The starting design is a 119-residue nanobody (VHH) directed at a YCII-related domain-containing protein from Actinomycetes.

Target sequence: MQYLISVIDNRTGSSTADEDAAIDAFNEQLVAGGHWVFAGGLSAPSDATVIDARGDGEPIFTDGPYLESKEHMAGFWVFEAPDLDVALKLAAAASKACNRRLEVRPFL

Starting nanobody: QVQLQESGGGLVQSGGSLRLSCAASRNDVRIIYLGWYRQAPGNQRELVASITSSGTTDYVDSVKGRFTISRDIAENTVYLQMNSLNPEDTAVYYCKGLLRFRGINDMYWGKGTQVTVSS

Backbone model:
Amino acid sequence: MQYLISVIDNRTGSSTADEDAAIDAFNEQLVAGGHWVFAGGLSAPSDATVIDARGDGEPIFTDGPYLESKEHMAGFWVFEAPDLDVALKLAAAASKACNRRLEVRPFL
Amino acid sequence: QVQLQESGGGLVQSGGSLRLSCAASRNDVRIIYLGWYRQAPGNQRELVASITSSGTTDYVDSVKGRFTISRDIAENTVYLQMNSLNPEDTAVYYCKGLLRFRGINDMYWGKGTQVTVSS
Repeated sequence: MQYLISVIDNRTGSSTADEDAAIDAFNEQLVAGGHWVFAGGLSAPSDATVIDARGDGEPIFTDGPYLESKEHMAGFWVFEAPDLDVALKLAAAASKACNRRLEVRPFL
Repeated sequence: QVQLQESGGGLVQSGGSLRLSCAASRNDVRIIYLGWYRQAPGNQRELVASITSSGTTDYVDSVKGRFTISRDIAENTVYLQMNSLNPEDTAVYYCKGLLRFRGINDMYWGKGTQVTVSS
């Protein structure tokens, strides 16, 4: 089963060299343990565009993130894990490695 | 487009040596982790050697002391030096790497290179 791990931060590109090295090591462990699916860093929320093309009218494009918030999703992982207990253990290790709060959400 | 490319395979006599290379298709790609795998006919792919971003290496017992994995950061290339080859080392050799490109981290396979060791 797959889990989305959202990295929560109040700015983009704020990781230290030690954090980057710890993230690399954690990612290697995900691969070695068979838990690797995909991961990425995201640009600033100011680079976001909200698109609303619901209904019959013309599409609406609005600059900025969909929520005005002090914090935003700065990056993510997708884990492969047998259950939520394993996913949460991996997420705790990810949180230590990146020195950020994370949100774990199962895929449907 | 990000890809891994192996080279250096070929035919060699028993007891001989070969050096395989695995390179990323772009200079702006970071190799975080890379493993060399091999697949003999009728067998599954097996890990042979690996190297981490910190330079830590690991080997399966059957190649220990004979094979050496290394990397050249400037050329963005990972090597497998294979010494004291024997016919049981005959296989298609693949590299598989965890690569980072423009914020994206993902796993990529190379296309493989044939190594044939004659008696």

All structures and effects on binding described here come from computational prediction, not laboratory tests. Residues are numbered sequentially along each chain, without an antibody numbering scheme.

The nanobody covers a target helix and a neighbouring strand. On the helix, binder Arg30 and Arg100 form salt bridges with target Asp24, while binder Ile32, Thr52 and Ser53 gather around target Glu28. CDR3 runs along the strand, with binder Gly103 and Asn105 pairing backbone to backbone with target Gly41 and Ala39. Between helix and strand, the target's loop residue Trp36 meets binder Leu98, Asn105 and Met107.

## Variant 1: Arg30→Asn and Leu98→Glu

Arg30 in CDR1 pairs with target Asp24, and Leu98 in CDR3 rests against target Asn27 and Trp36. The predicted verdict on changing both is detrimental, so the starting design remains the current lead.

The variant has no reliable pose. Removing a salt bridge and putting a charge beside an aromatic ring could each hurt, but their effects can't be separated here.

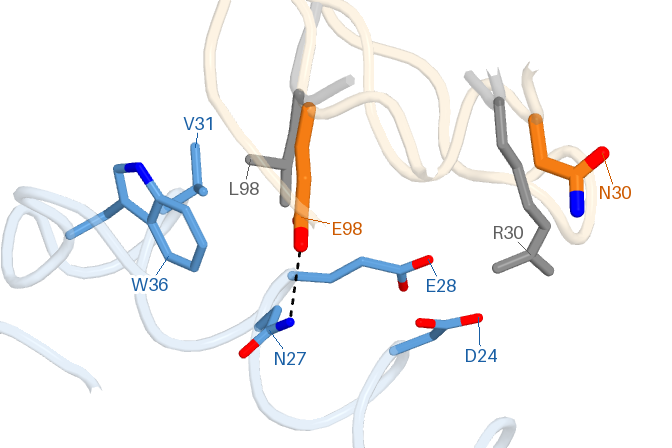
Arg30→Asn and Leu98→Glu near target Asp24, Asn27 and Trp36, with old side chains gray, new ones orange and target residues blue. Here and below, any dashes link polar atoms that lie close in one sampled model; the description keeps to bonds found in a majority of the models.

## Variant 2: Met107→Leu

Met107 in CDR3 lies against target Val31 and Trp36. Honestly, the leucine mutant looks like an improvement in the prediction, and it becomes the current lead.

Leu107 keeps both contacts, and binder Asp106 gains a hydrogen bond to target Trp36. A branched, less flexible side chain probably fits this hydrophobic patch better and helps settle its neighbour.

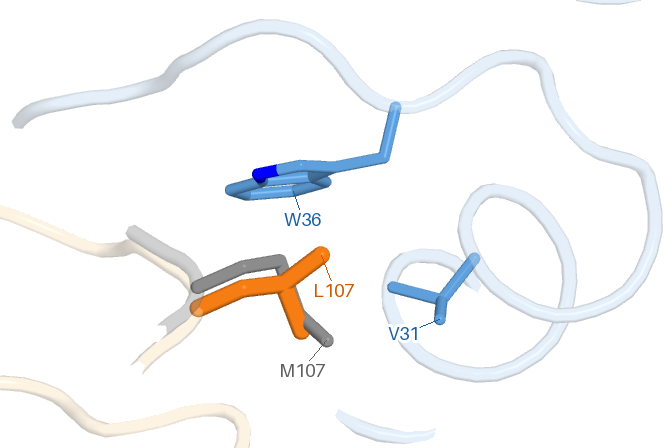
Met107→Leu beside target Val31 and Trp36.

## Variant 3: Ser53→Arg and Asn105→His

Ser53 in CDR2 hydrogen-bonds to target Glu28 through both backbone and side chain. Asn105 in CDR3 touches target Trp36 and Ala39 and pairs with the latter's backbone. Owing to these mutations, the modelled complex weakens greatly, and both are dropped.

The nanobody can no longer be placed with confidence. Arginine might complement glutamate in charge, but it may be too bulky for the serine's spot. The histidine could also contribute.

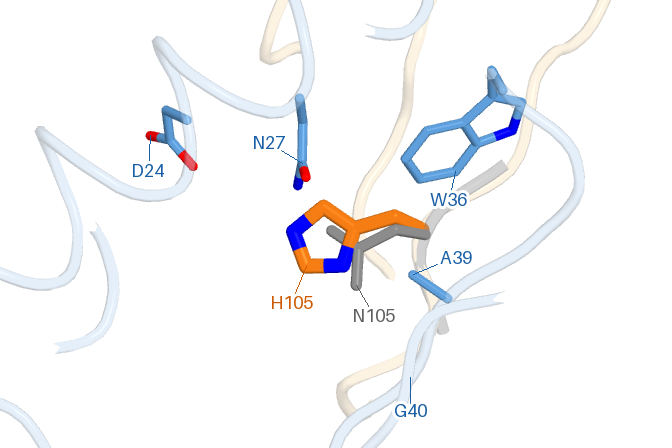
Asn105→His, overlaid on the earlier design's pose, near target Asn27, Trp36 and Ala39.

## Variant 4: Ser53→Val

This time Ser53, the hydrogen-bonding partner of target Glu28, changes alone. As a result, much of the predicted affinity is lost, and serine stays.

No convincing pose emerges. Valine has no hydroxyl and branches close to the backbone, so it likely removes one bond to the carboxylate while crowding the other.

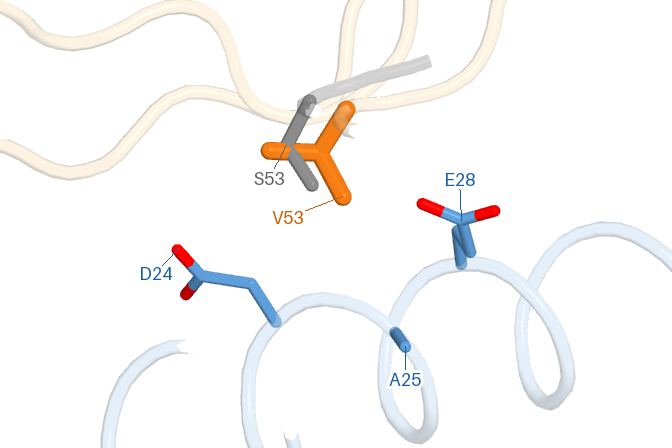
Ser53→Val beside target Asp24, Ala25 and Glu28.

## Variant 5: Asp106→Leu

Asp106 in CDR3 hydrogen-bonds to target Trp36 and leans on target Phe38. Introduced into the current lead, leucine produces a large loss in computed binding and is not kept.

The resulting pose is too uncertain to read. Aromatic neighbours might seem to invite a hydrophobic residue, but the aspartate's polar interaction apparently matters more.

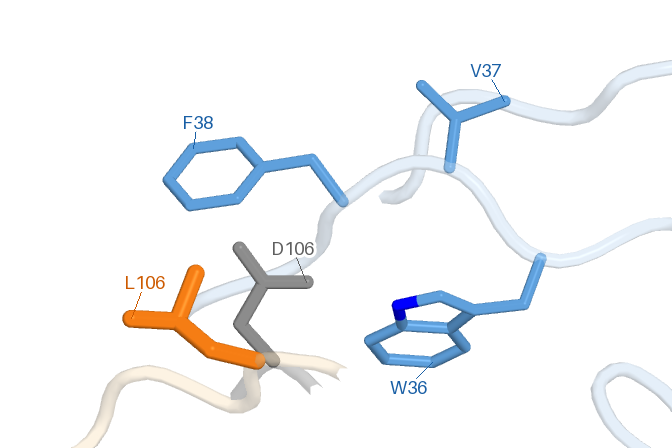
Asp106→Leu next to target Trp36, Val37 and Phe38.

## Variant 6: Thr52→Arg and Asn105→Ile

Thr52 in CDR2 touches target Glu28, while Asn105 sits against target Trp36 and Ala39. The pair of mutations appears beneficial to predicted binding, and both join the current lead.

Arg52 still touches Glu28, without forming a salt bridge, and Ile105 keeps the packing and the backbone bond to Ala39. Elsewhere, binder Arg100 loses its salt bridge to target Asp24. Isoleucine plausibly suits its nonpolar neighbours better than asparagine does, though this variant can't assign the gain to either mutation.

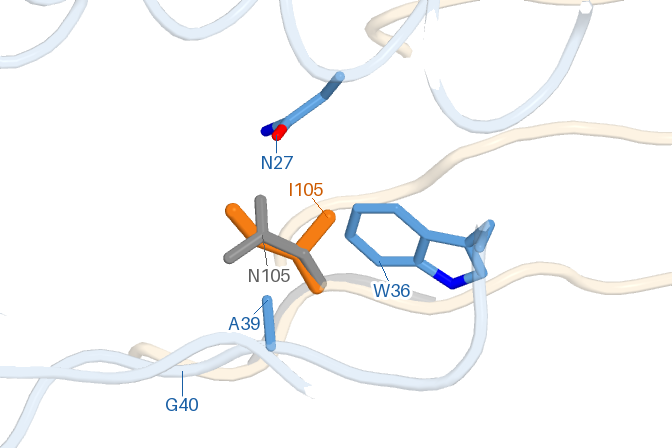
Asn105→Ile among target Asn27, Trp36, Ala39 and Gly40.

## Variant 7: Asp106→Asn

Asp106, which contacts target Trp36 and Phe38, becomes its neutral amide counterpart. The computed verdict is strongly detrimental, so aspartate stays.

Asn106 still rests on Phe38, but the hydrogen bond to Trp36 is gone. Since the two side chains are nearly the same shape, the carboxylate's charge or its strength as an acceptor is probably what counts.

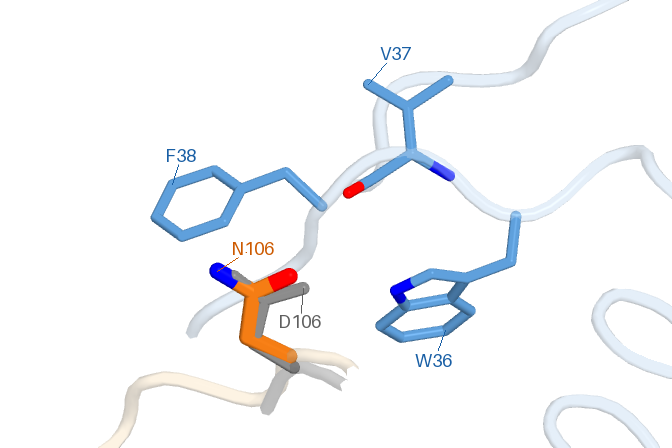
Asp106→Asn with target Trp36, Val37 and Phe38.

## Variant 8: Arg100→Lys

In the current lead, Arg100 in CDR3 has no persistent contact with the target. The lysine mutant looks like a step forward in the model and is carried on.

Lys100 has no stable partner on the target either, and the positive charge is unchanged. The contacts don't explain this gain.

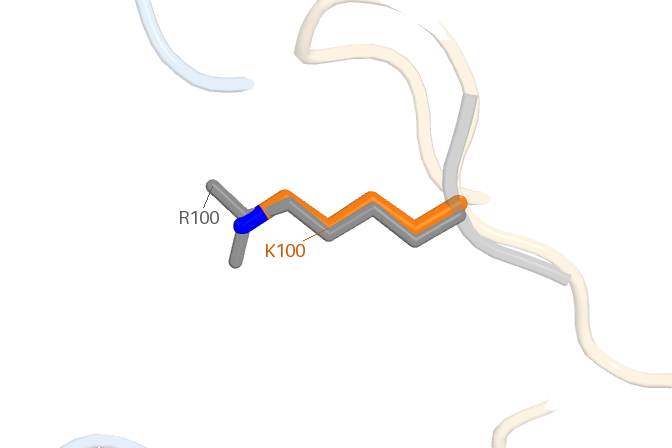
Arg100→Lys, with no target residue near enough to be drawn.

## Variant 9: Leu107→Ala

Leu107 covers target Val31 and Trp36. Owing to its replacement with alanine, the complex is predicted to weaken sharply, and leucine is retained.

Ala107 only grazes Trp36, and binder Asp106 loses its hydrogen bond to that residue. That bond first appears with Leu107 in variant 2, so the leucine likely both fills the patch and positions the aspartate.

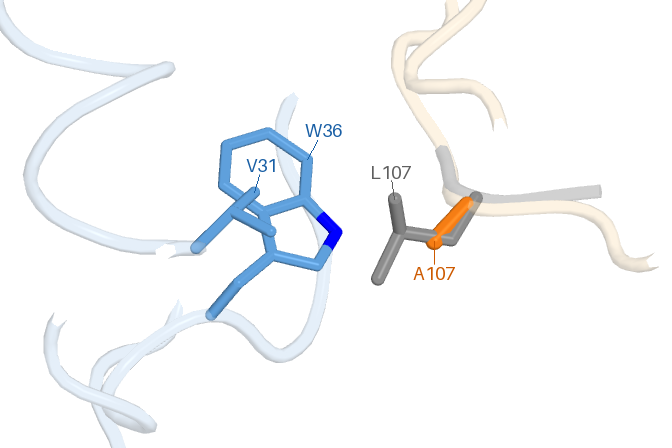
Leu107→Ala facing target Val31 and Trp36.

## Variant 10: Asp106→Thr

Threonine, small and polar, replaces the aspartate that bonds to target Trp36 and lies against target Phe38. As a result, expected affinity falls a long way, and the current lead stands.

Thr106 makes only glancing contact with either aromatic residue. A hydroxyl on a short, branched side chain seems a poor stand-in for the carboxylate.

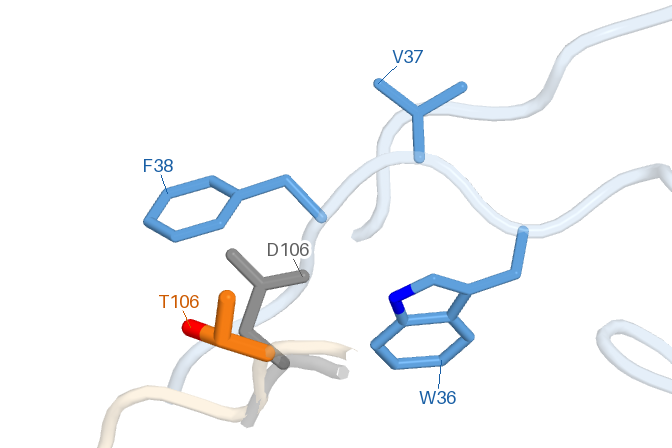
Asp106→Thr near target Trp36, Val37 and Phe38.

## Variant 11: Gly103→Gln and Asp106→Tyr

Gly103 in CDR3 pairs with the backbone of target Gly41, and Asp106 engages target Trp36 and Phe38. Introduced together, these mutations produce a steep loss in modelled binding, and neither is kept.

There is no trustworthy pose to inspect. Given the other results at position 106, losing the aspartate could be enough, which leaves the glutamine's effect unknown.

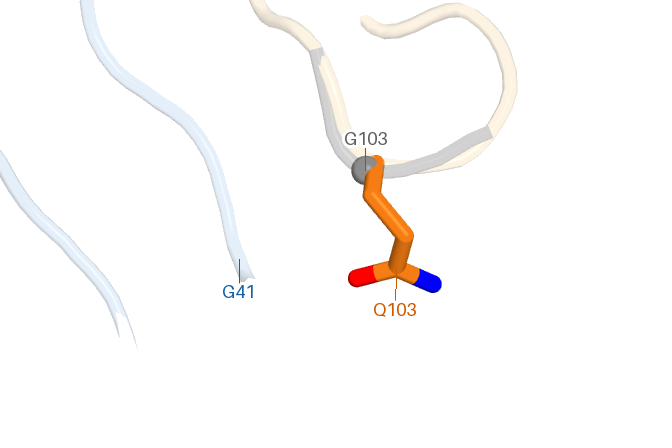
Gly103→Gln beside target Gly41.

## Variant 12: Ser53→Ile and Gly103→Trp

In the current lead, Ser53 touches target Asp24 as well as bonding to target Glu28, and Gly103 pairs with target Gly41. The double mutation appears highly detrimental to predicted binding and is set aside.

The prediction doesn't settle on a pose. Isoleucine probably shares valine's problems at position 53, and any added cost from the bulky tryptophan can't be isolated.

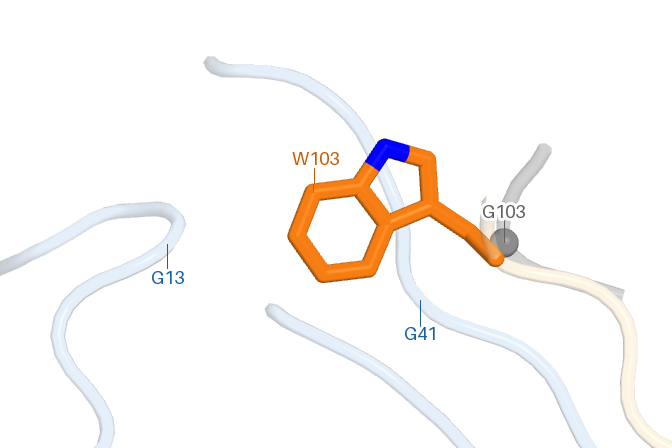
Gly103→Trp with target Gly13 and Gly41.

## Variant 13: Leu107→Pro

Proline takes the place of the leucine lying on target Val31 and Trp36. The verdict from the model is severely detrimental, so Leu107 remains.

The binder's placement is uncertain. Like alanine, proline lacks leucine's reach, and its ring may also distort the backbone next to binder Asp106.

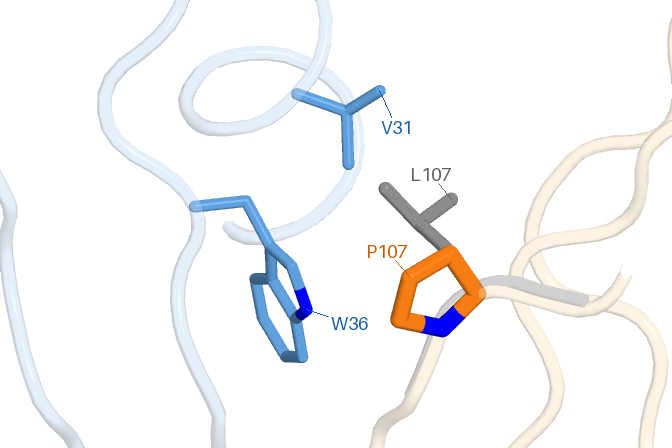
Leu107→Pro, overlaid on the earlier design's pose, beside target Val31 and Trp36.

## Variant 14: Ile105→Asp

Ile105 nestles against target Trp36 and Ala39, with a backbone bond to the latter. Honestly, the aspartate mutant looks like a big step backward in predicted binding, and it is not adopted.

Asp105 keeps the backbone bond and the Trp36 contact, and even adds a hydrogen bond to target Asn27. However, packing against Ala39 disappears, as does binder Ser53's contact with target Asp24. The new bond probably can't repay the cost of stripping water from a charge in a largely nonpolar spot.

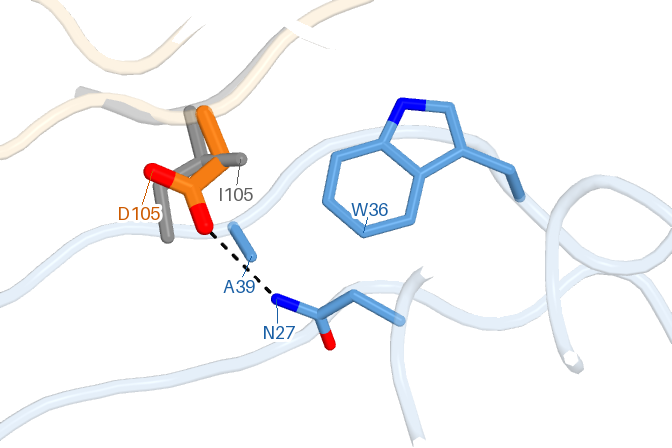
Ile105→Asp among target Asn27, Trp36 and Ala39.

## Variant 15: Arg52→Thr and Ile105→Asp

Arg52, which touches target Glu28, reverts to threonine, while aspartate again replaces the isoleucine on target Trp36 and Ala39. Owing to the pair, the computed complex weakens, and the current lead is unchanged.

Thr52 still touches Glu28, and the other contacts shift just as in variant 14. The loss is milder than with Ile105→Asp alone, for reasons the contacts don't reveal. At least alongside Asp105, arginine seems to offer no advantage at position 52.

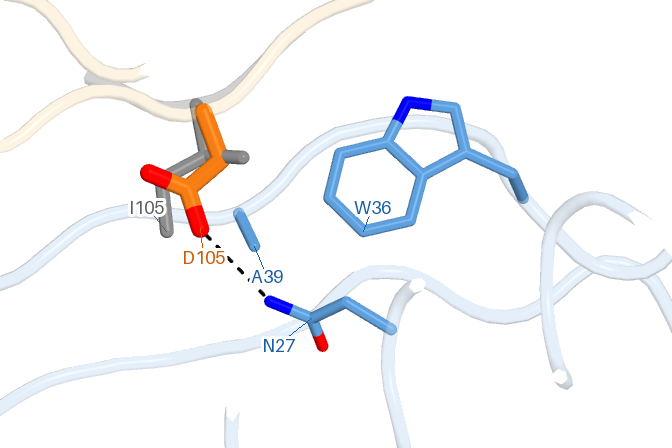
Ile105→Asp in the double mutant, with target Asn27, Trp36 and Ala39.

## Variant 16: Asp106→Glu

Asp106, the partner of target Trp36 and Phe38, keeps its charge but grows by one methylene. As a result, predicted affinity drops heavily, and aspartate is retained.

Glu106 touches Phe38 but misses the hydrogen bond to Trp36. Taken with the asparagine result, this suggests that the site needs both a carboxylate and aspartate's particular length.

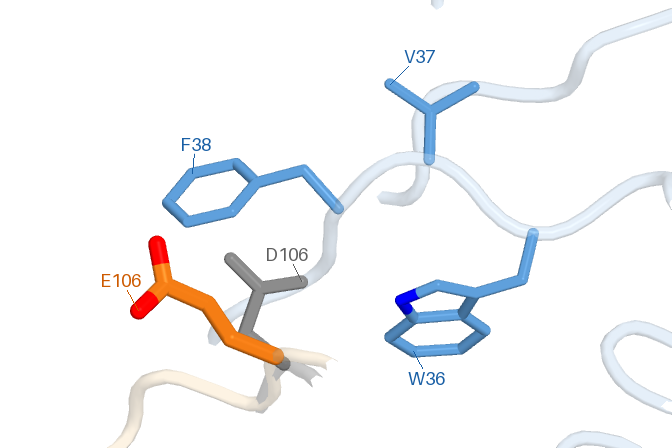
Asp106→Glu alongside target Trp36, Val37 and Phe38.

## Variant 17: Tyr33→Leu and Gly103→Phe

Tyr33 in CDR1, which touches target Val31 in the starting design, now rests on target Glu28. Gly103 pairs with target Gly41. Introduced into the current lead, the two mutations produce a loss in expected binding and are not carried forward.

Leu33 reaches both Glu28 and Val31, while Phe103 keeps the backbone bond and also packs against Gly41. These added contacts don't account for the loss. Glycine's backbone freedom or tyrosine's broad ring may matter, but neither is tested alone.

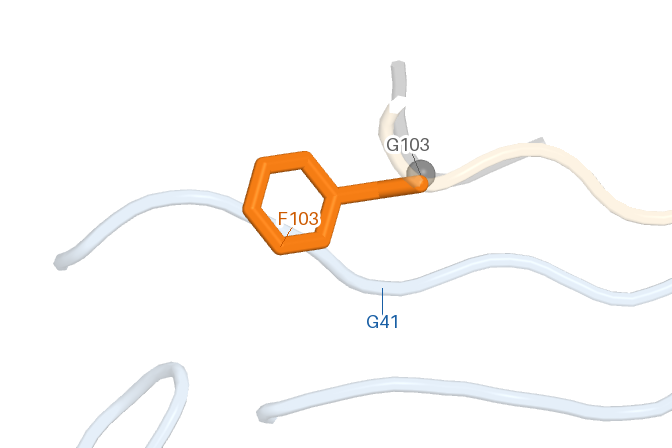
Gly103→Phe next to target Gly41.

## The final design and what the target wants

The best design overall is variant 8, which carries Thr52→Arg, Arg100→Lys, Asn105→Ile and Met107→Leu. It is predicted to bind far better than the starting design, and its interface is modelled with confidence.

Final sequence: QVQLQESGGGLVQSGGSLRLSCAASRNDVRIIYLGWYRQAPGNQRELVASIRSSGTTDYVDSVKGRFTISRDIAENTVYLQMNSLNPEDTAVYYCKGLLKFRGIIDLYWGKGTQVTVSS

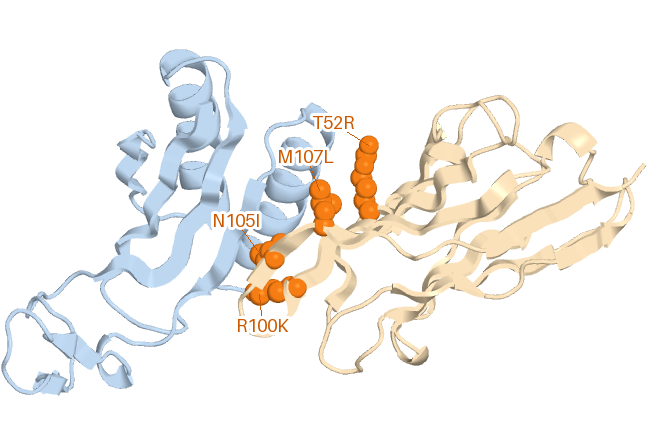
The whole final complex, with the target pale blue, the binder pale orange and the side chains that differ from the start as orange spheres.

The predictions favor a CDR3 that pairs with the target backbone at Ala39 and Gly41 and presents a hydrophobic, acidic, hydrophobic run to target Trp36. That means isoleucine at binder position 105, aspartate at 106 and leucine at 107. Every replacement tried for Asp106 fares much worse, even asparagine and glutamate. Glycine is the safest choice at binder position 103, although its replacements are only seen alongside other mutations.

On the helix, the predictions favor a small hydrogen-bond donor, serine, at binder position 53 facing target Glu28. The best design also keeps binder Arg30 paired with target Asp24 and binder Leu98 against target Asn27, Val31 and Trp36, though those two are only changed together. Binder position 52 reaches Glu28 as either threonine or arginine, and lysine is preferred at 100 without a visible reason.

The changes to avoid in the binder are branched or bulky side chains at 53, a negative charge at 105, the loss of aspartate at 106, and a very short side chain or proline at 107.